# A nanobody at the surface of ribosome-binding factor A

Ribosome-binding factor A is a bacterial protein that assists maturation of the small ribosomal subunit. The site considered here runs from a helix, through a loop, to the neighbouring β-strands.

Target sequence: MSRQQRISSLLKTEISTLLIKKINDDRIGFISITDIKLSSDLAHAWVYYSQIGNEQEKERTKKGLASATKFIHAELSKMIRYMSIPKLHFRFDESLEKGIKLSKKIDEISQ

Starting nanobody: QVQLVESGGGLVQAGGSLRLSCAVSGRNTDFALMGWFRQAPGKEREFVAGIIGVGDTTYVADSAKGRFTISRDNAKNSVYLQMDSLKPEDTALYYCAAALMFRAGKYRSEKTYAYWGQGTQVTVSS

Backbone model:
Amino acid sequence: MSRQQRISSLLKTEISTLLIKKINDDRIGFISITDIKLSSDLAHAWVYYSQIGNEQEKERTKKGLASATKFIHAELSKMIRYMSIPKLHFRFDESLEKGIKLSKKIDEISQ
Amino acid sequence: QVQLVESGGGLVQAGGSLRLSCAVSGRNTDFALMGWFRQAPGKEREFVAGIIGVGDTTYVADSAKGRFTISRDNAKNSVYLQMDSLKPEDTALYYCAAALMFRAGKYRSEKTYAYWGQGTQVTVSS
Repeated sequence: MSRQQRISSLLKTEISTLLIKKINDDRIGFISITDIKLSSDLAHAWVYYSQIGNEQEKERTKKGLASATKFIHAELSKMIRYMSIPKLHFRFDESLEKGIKLSKKIDEISQ
Repeated sequence: QVQLVESGGGLVQAGGSLRLSCAVSGRNTDFALMGWFRQAPGKEREFVAGIIGVGDTTYVADSAKGRFTISRDNAKNSVYLQMDSLKPEDTALYYCAAALMFRAGKYRSEKTYAYWGQGTQVTVSS
């Protein structure tokens, strides 16, 4: 596993843990952290999340995650002392939503 | 089409141990959160223990802290609840539950979990 893959896996686990344990923001709907992509200089991390919901719920979640970003970064920096934590950018993962829609259509046809 | 099937329940004496298993089958089983709940007769269903992602981070309710351990075996697509130092108060129907997604801070809430097993009975005698 490459250095970038190891860092991505660690951040995915720790960010998910923080969201579950220490973030209590009702704007954040039902989400899952699906992937983390790092810039080559390790200065930036794009944190992809999936969510099922209408556009209003998605916008509320986007605002809640944006509001939590500074706290999450600070907590990660306390826990992971041996490296600088990349700047976090939460991004909605449209690929999972598209896959769910396709799976539903396949299920309907198969019936 | 996701199925959760609990096993390992039974009758055990106080101070004894029991290991519950939850076998997961079906499509889209990359759950963000899995857990165990229990319901004693006449009581509301309550959170017992939970596990995040690939099984590195766990939570245990205060009533079970130091006695129960949750773990996951991704190769067998299974989640386990090891219950030690059992007490009569642990008598309940134990449910395995899973969530593809979670709400921030809501891992103890039943509403977070979309998938549920039928439950396995644990009875602890004096």

Residues are numbered sequentially along each chain, without an antibody numbering scheme. All structures and outcomes here are computational predictions, and none has been measured.

At the start, the binder's CDR2 meets the target helix at Thr17, Ile20 and Lys21. CDR3 covers the end of that helix, the loop from Ile23 to Phe30, and the strand at Ile31. Each mutant is made from the best design so far, the current lead, and compared with it.

## CDR3 between helix and strand

For Leu100→His, the predicted change in binding is a decrease. Leu100 only grazes the target's Ser32, and the mutant cannot be placed on the target with confidence. So marginal a contact does not explain the loss. Leucine stays.

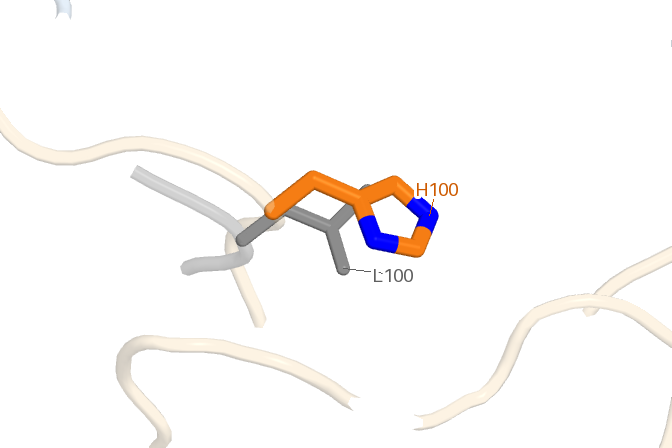
Leu100→His, with no target residue near enough to draw; in the close-ups, the old side chain is gray, the new one orange and target residues blue. Each close-up shows one of several predicted models, with close polar atoms joined by dashes; the text goes by what most predictions agree on, which may be fewer bonds.

Once Phe102→Leu is made, the modelled interaction is undermined. Phe102 lies against the target's Leu19, Ile20 and Ile31 and forms a main-chain hydrogen bond with Ile31. The mutant has no reliable bound arrangement, but leucine plausibly fills this hydrophobic patch less completely than the broad phenyl ring, which is retained.

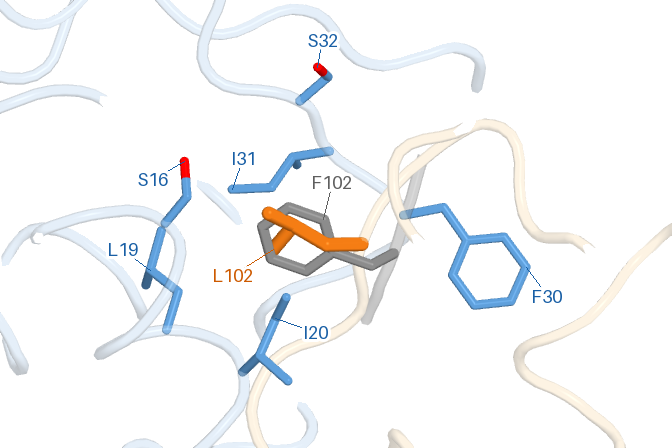
Phe102→Leu beside target residues including Leu19, Ile20 and Ile31.

With Tyr107→Lys, interaction with the target is expected to be disfavoured. Tyr107 rests on the target's Ile20, while the mutant's position on the target is uncertain. A flexible, charged side chain is probably a poor replacement for a ring against this nonpolar surface. The starting design remains the lead.

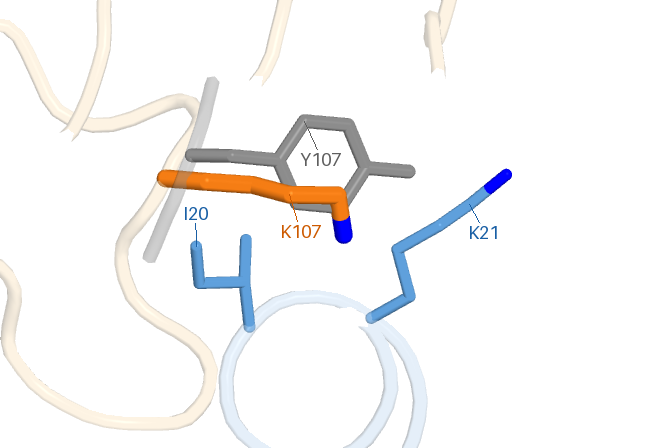
Tyr107→Lys with the target's Ile20 and Lys21.

## CDR2 along the helix

Tyr59→Leu brings a large increase in predicted binding. Tyrosine touches both Ile20 and Lys21 of the target, whereas leucine touches only Lys21. The smaller side chain may sit more comfortably against the methylene groups of that lysine, although the contacts alone do not account for so large a gain. This mutant becomes the current lead.

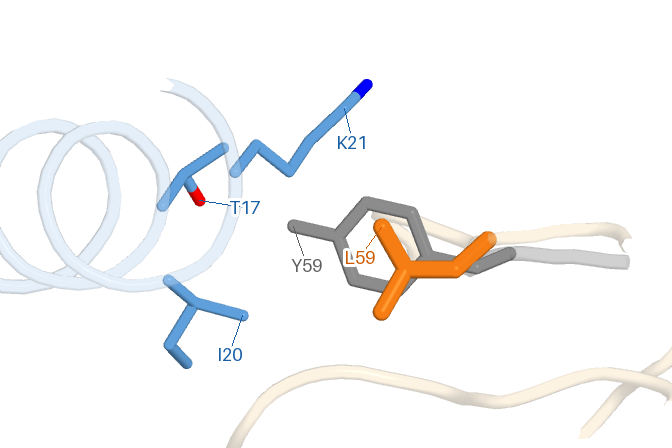
Tyr59→Leu with the target's Thr17, Ile20 and Lys21.

Once Thr57→Asn is added, the computed interaction is strengthened. In the current lead, Thr57 simply lies against the target's Thr17. Asparagine keeps that contact and forms hydrogen bonds to both Thr17 and Glu14. Its amide reaches farther than a threonine hydroxyl and can both donate and accept, which appears to suit this polar stretch of helix. Asn57 is carried forward with Leu59.

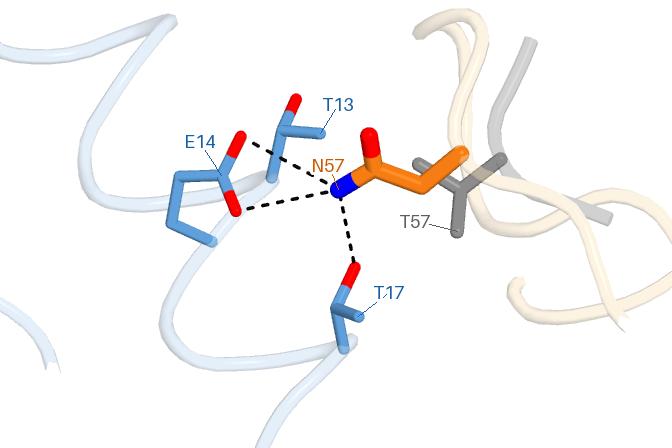
Thr57→Asn with the target's Thr13, Glu14 and Thr17.

## The end of the helix and the adjoining loop

In the Ala104→Arg mutant, binding is predicted to be strongly disfavoured. The alanine methyl nestles against the target's Ile23 and Ile28. Arginine instead lies along Ile20 and Asn24 and donates a hydrogen bond to the backbone of Lys21.

The binder's neighbouring Gly105 also loses its main-chain hydrogen bonds to the target's Leu19, Ile20 and Ile23. New contacts from binder residues Leu59, Arg103 and Lys106 do not compensate. The likely reading is that a long side chain cannot occupy the methyl's place and displaces this part of CDR3. Alanine is kept.

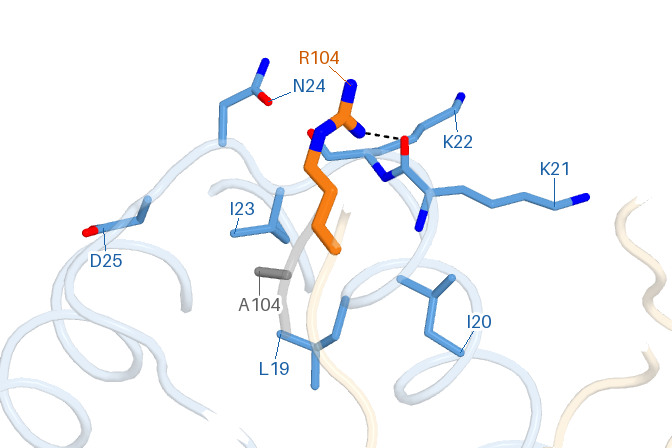
Ala104→Arg with the target segment from Leu19 to Asp25.

For Tyr107→Leu, computed binding falls sharply. No trustworthy complex emerges to show what replaces the contact between tyrosine and the target's Ile20. Since leucine and lysine both fare poorly, the position seems to need something that neither a branched hydrocarbon nor a long flexible chain supplies. The lead is unchanged.

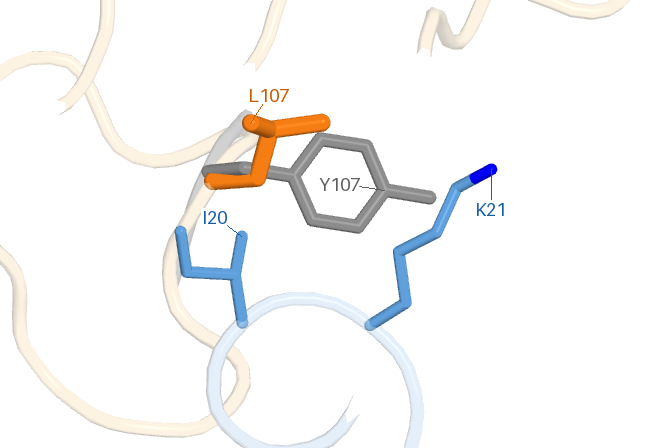
Tyr107→Leu with the target's Ile20 and Lys21.

After Tyr107→Phe, the predicted interaction is preserved at about the level of the current lead. Phenylalanine maintains the contact with the target's Ile20 and also reaches Lys21. Together, the substitutions at this position suggest that the aromatic ring matters and the hydroxyl is dispensable. With no clear gain, tyrosine stays.

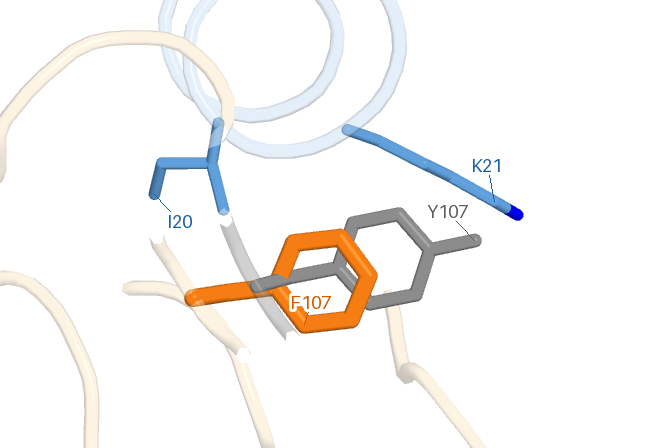
Tyr107→Phe with the target's Ile20 and Lys21.

With Arg103→Glu, binding is expected to be essentially unaffected. Both side chains lie over the target's Gly29 and Phe30. Arginine's hydrogen bond to the backbone of target Asp26 disappears, while the binder's Ala104 gains a main-chain bond with target Ile28. One bond may offset the other, and a positive charge seems unnecessary here. The substitution is not adopted.

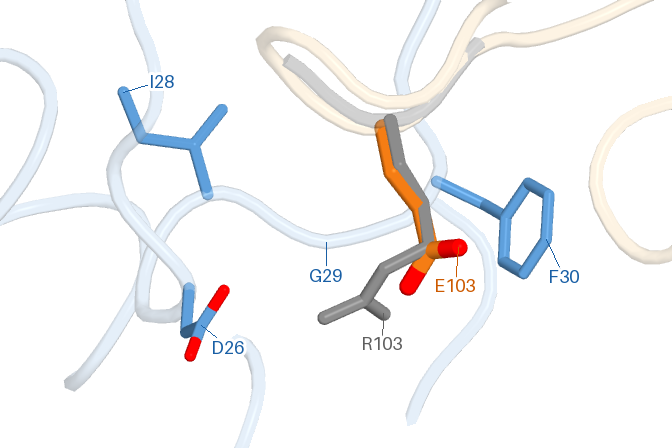
Arg103→Glu with the target's Asp26, Ile28, Gly29 and Phe30.

Arg103→Asn produces a decrease in modelled binding. Asparagine also keeps the contacts with the target's Gly29 and Phe30 and gives up the bond to Asp26, but no new bond appears elsewhere. That difference may explain why glutamate is tolerated and asparagine carries a cost. Arg103 remains.

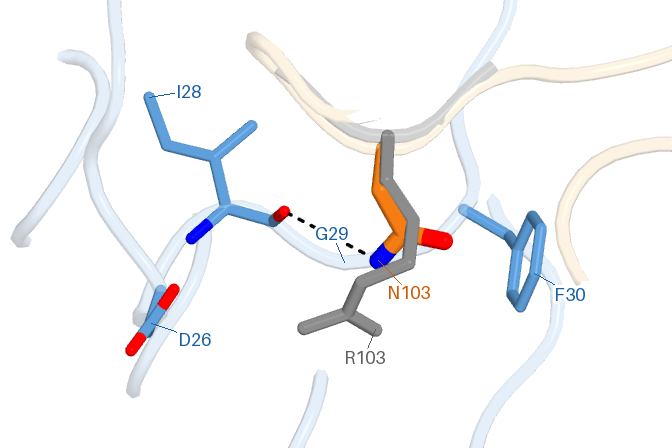
Arg103→Asn with the target's Asp26, Ile28, Gly29 and Phe30.

## The helix face near CDR1 and CDR2

Once Gly55→Ser is made, the computed interaction stays much as in the current lead. Glycine has no persistent target contact. Serine forms a hydrogen bond to the target's Thr17, and the binder's Leu33 comes against target Ile20, but binder Asn57 loses its bonds to Glu14 and Thr17. The result looks like an even exchange, and glycine is retained.

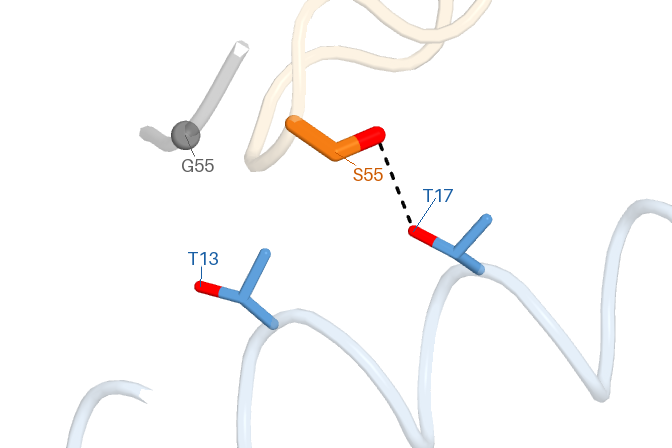
Gly55→Ser with the target's Thr13 and Thr17.

In the binder's Ile52→Leu mutant, predicted binding is about the same. Leucine keeps isoleucine's contacts with the target's Thr17 and Ile20 and adds Ser16. Either isomer apparently covers this part of the helix adequately, so the lead keeps isoleucine.

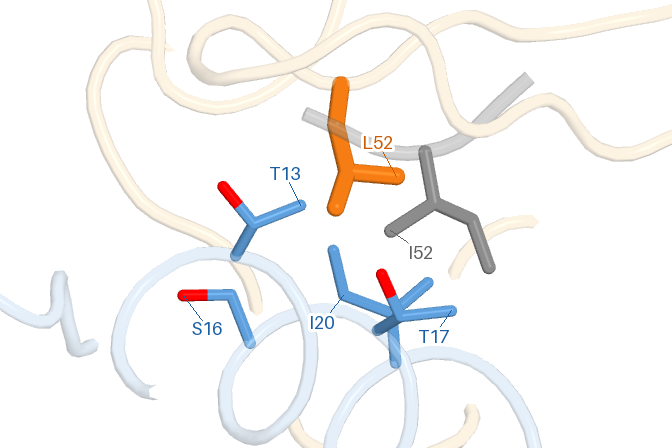
The binder's Ile52→Leu with the target's Thr13, Ser16, Thr17 and Ile20.

For Asp30→Ser, there is no appreciable change in computed binding. Neither residue at this CDR1 position holds a stable contact with the target, which probably explains why removing the charge matters little. Aspartate stays.

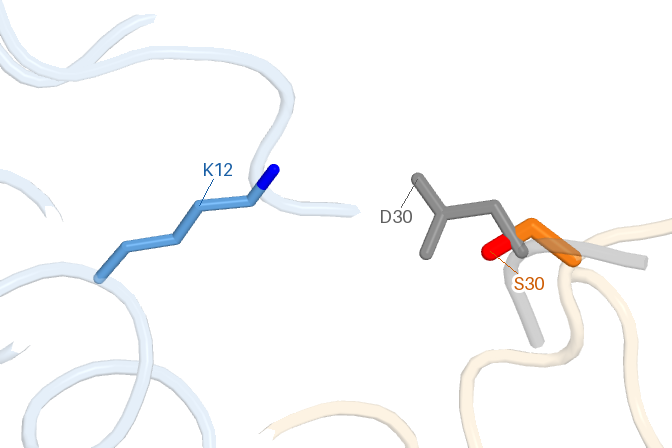
Asp30→Ser with the target's Lys12.

## The hydrophobic centre and its rim

Once Thr112→Val is made, the predicted interaction is strengthened. In the current lead, this CDR3 threonine only brushes the target's Phe30, whereas valine settles against it. The two side chains have nearly the same shape, so the gain plausibly comes from offering the aromatic ring a methyl in place of a hydroxyl. Val112 joins Leu59 and Asn57 in the lead.

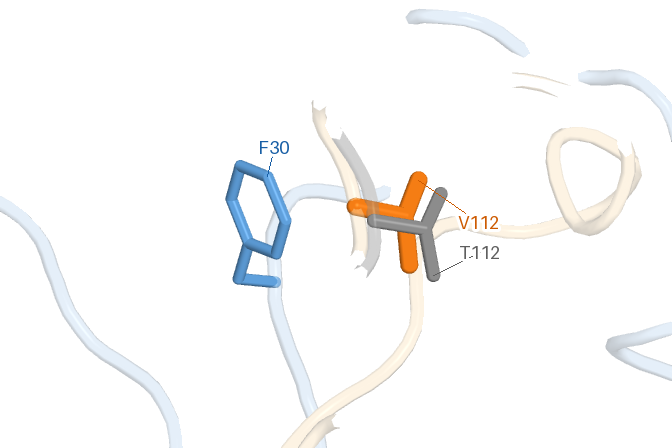
Thr112→Val with the target's Phe30.

With Phe102→Trp, the interaction is expected to be heavily disfavoured. Tryptophan retains phenylalanine's contacts with the target's Ser16, Leu19, Ile20 and Ile31, including the main-chain hydrogen bond, and extends to Ser32 and Ile33. No lost contact explains the result. Given that leucine also does worse, the space may be closely matched to a phenyl ring, with the indole fitting only under strain. Phe102 is kept.

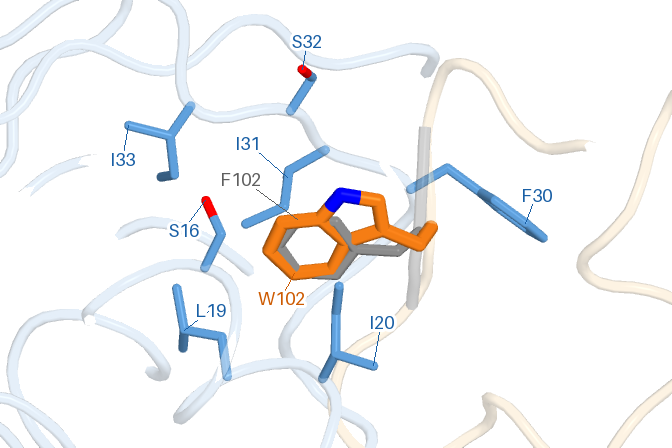
Phe102→Trp with the target's Ser16, Leu19, Ile20 and Phe30 through Ile33.

Ala32→Trp causes a large decrease in predicted binding. This CDR1 alanine makes only glancing contact with the target's Ile20 and Ser32, while tryptophan lies against Thr13 and Ser16. The binder's Ile52 and Met101 gain contacts, but its Asn57 loses the hydrogen bond to target Glu14. The added bulk may shift the way the nanobody sits on the helix. Alanine remains.

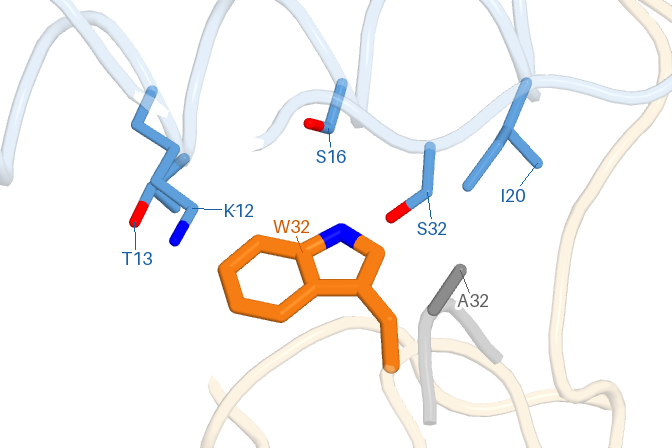
Ala32→Trp beside target residues including Thr13, Ser16, Ile20 and Ser32.

After Ala114→Thr, the modelled interaction is preserved much as it is in the current lead. Neither side chain engages the target consistently, so this CDR3 position appears to lie outside the working interface. The substitution is not carried forward.

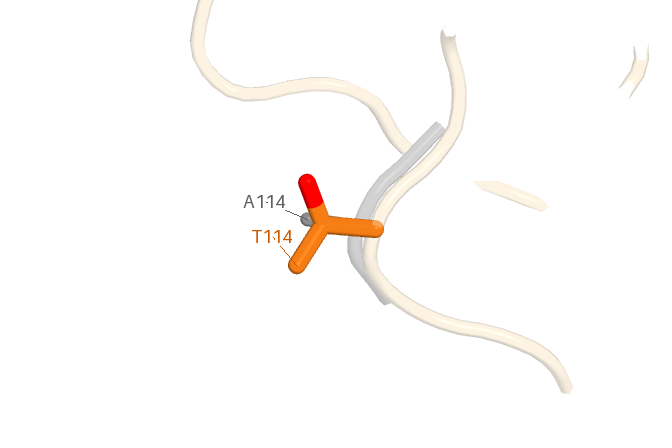
Ala114→Thr, with no target residue near enough to draw.

In the Gly105→Ala mutant, binding is computed to be strongly disfavoured. Alanine preserves glycine's main-chain hydrogen bonds with the target's Leu19, Ile20 and Ile23. It also touches target Asn24, and the binder's Lys106 loses its hydrogen bond to that residue. The methyl may crowd a close backbone approach, or the turn may need a conformation that glycine adopts more easily. Glycine stays.

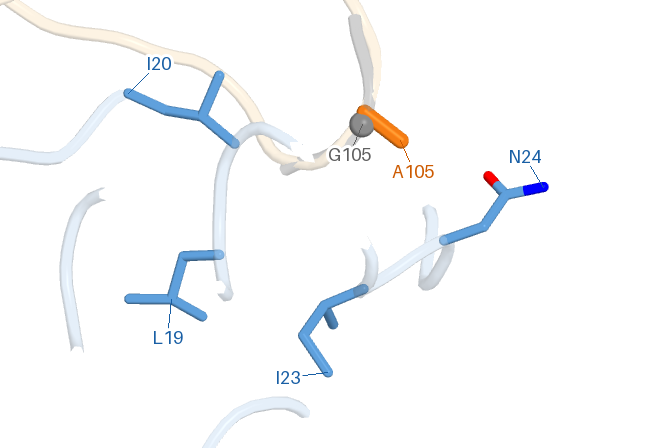
Gly105→Ala with the target's Leu19, Ile20, Ile23 and Asn24.

For Leu100→His, now made in the lead carrying Asn57, Leu59 and Val112, the predicted change in binding is negligible. Histidine, like leucine, scarcely reaches the target's Ser32, and leucine is retained. The same substitution is unfavourable in the starting design, so an interface better supported elsewhere may tolerate more variation at its rim.

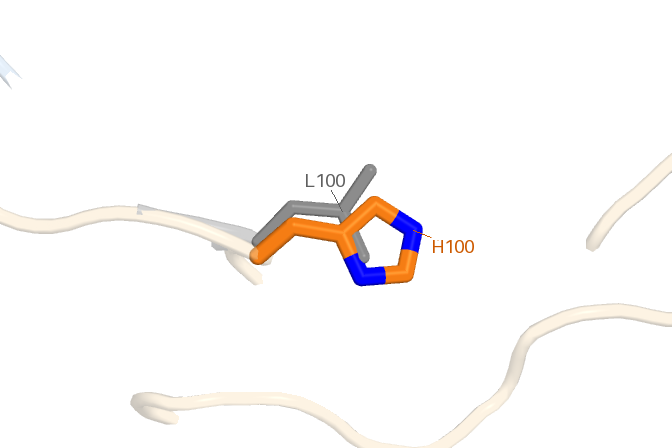
Leu100→His in the later lead, with no target residue near enough to draw.

## The interface as a whole

The best design combines Tyr59→Leu, Thr57→Asn and Thr112→Val. Its predicted binding is far better than that of the starting nanobody, and its interface is modelled with confidence.

Final nanobody: QVQLVESGGGLVQAGGSLRLSCAVSGRNTDFALMGWFRQAPGKEREFVAGIIGVGDNTLVADSAKGRFTISRDNAKNSVYLQMDSLKPEDTALYYCAAALMFRAGKYRSEKVYAYWGQGTQVTVSS

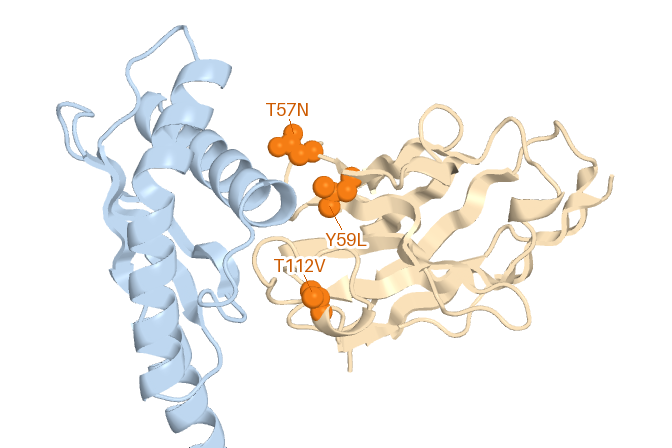
The whole final complex, with the target pale blue, the binder pale orange and the side chains that differ from the start as orange spheres.

The predictions favour a closely fitted CDR3 at the centre of the site. Binder position 102 prefers phenylalanine against the target's Leu19, Ile20 and Ile31, and position 107 an aromatic ring against Ile20. The binder's small Ala104 and Gly105 appear to let its backbone bond to the end of the helix. Its Met101, spanning the target strands, and Lys106, paired with target Asp26, also form part of the interface, although neither is tested by substitution.

Around this centre, the models favour leucine at binder position 59 against the target's Lys21, asparagine at 57 for hydrogen bonds to Glu14 and Thr17, and nonpolar valine at 112 against Phe30. Binder position 52 accepts isoleucine or leucine, and 103 does better with arginine or glutamate than with asparagine. The predictions argue against added bulk at binder positions 32, 104 and 105, a smaller or larger side chain at 102, and loss of the ring at 107. On this surface they favour a side chain that fits its space over one that merely touches more of the target.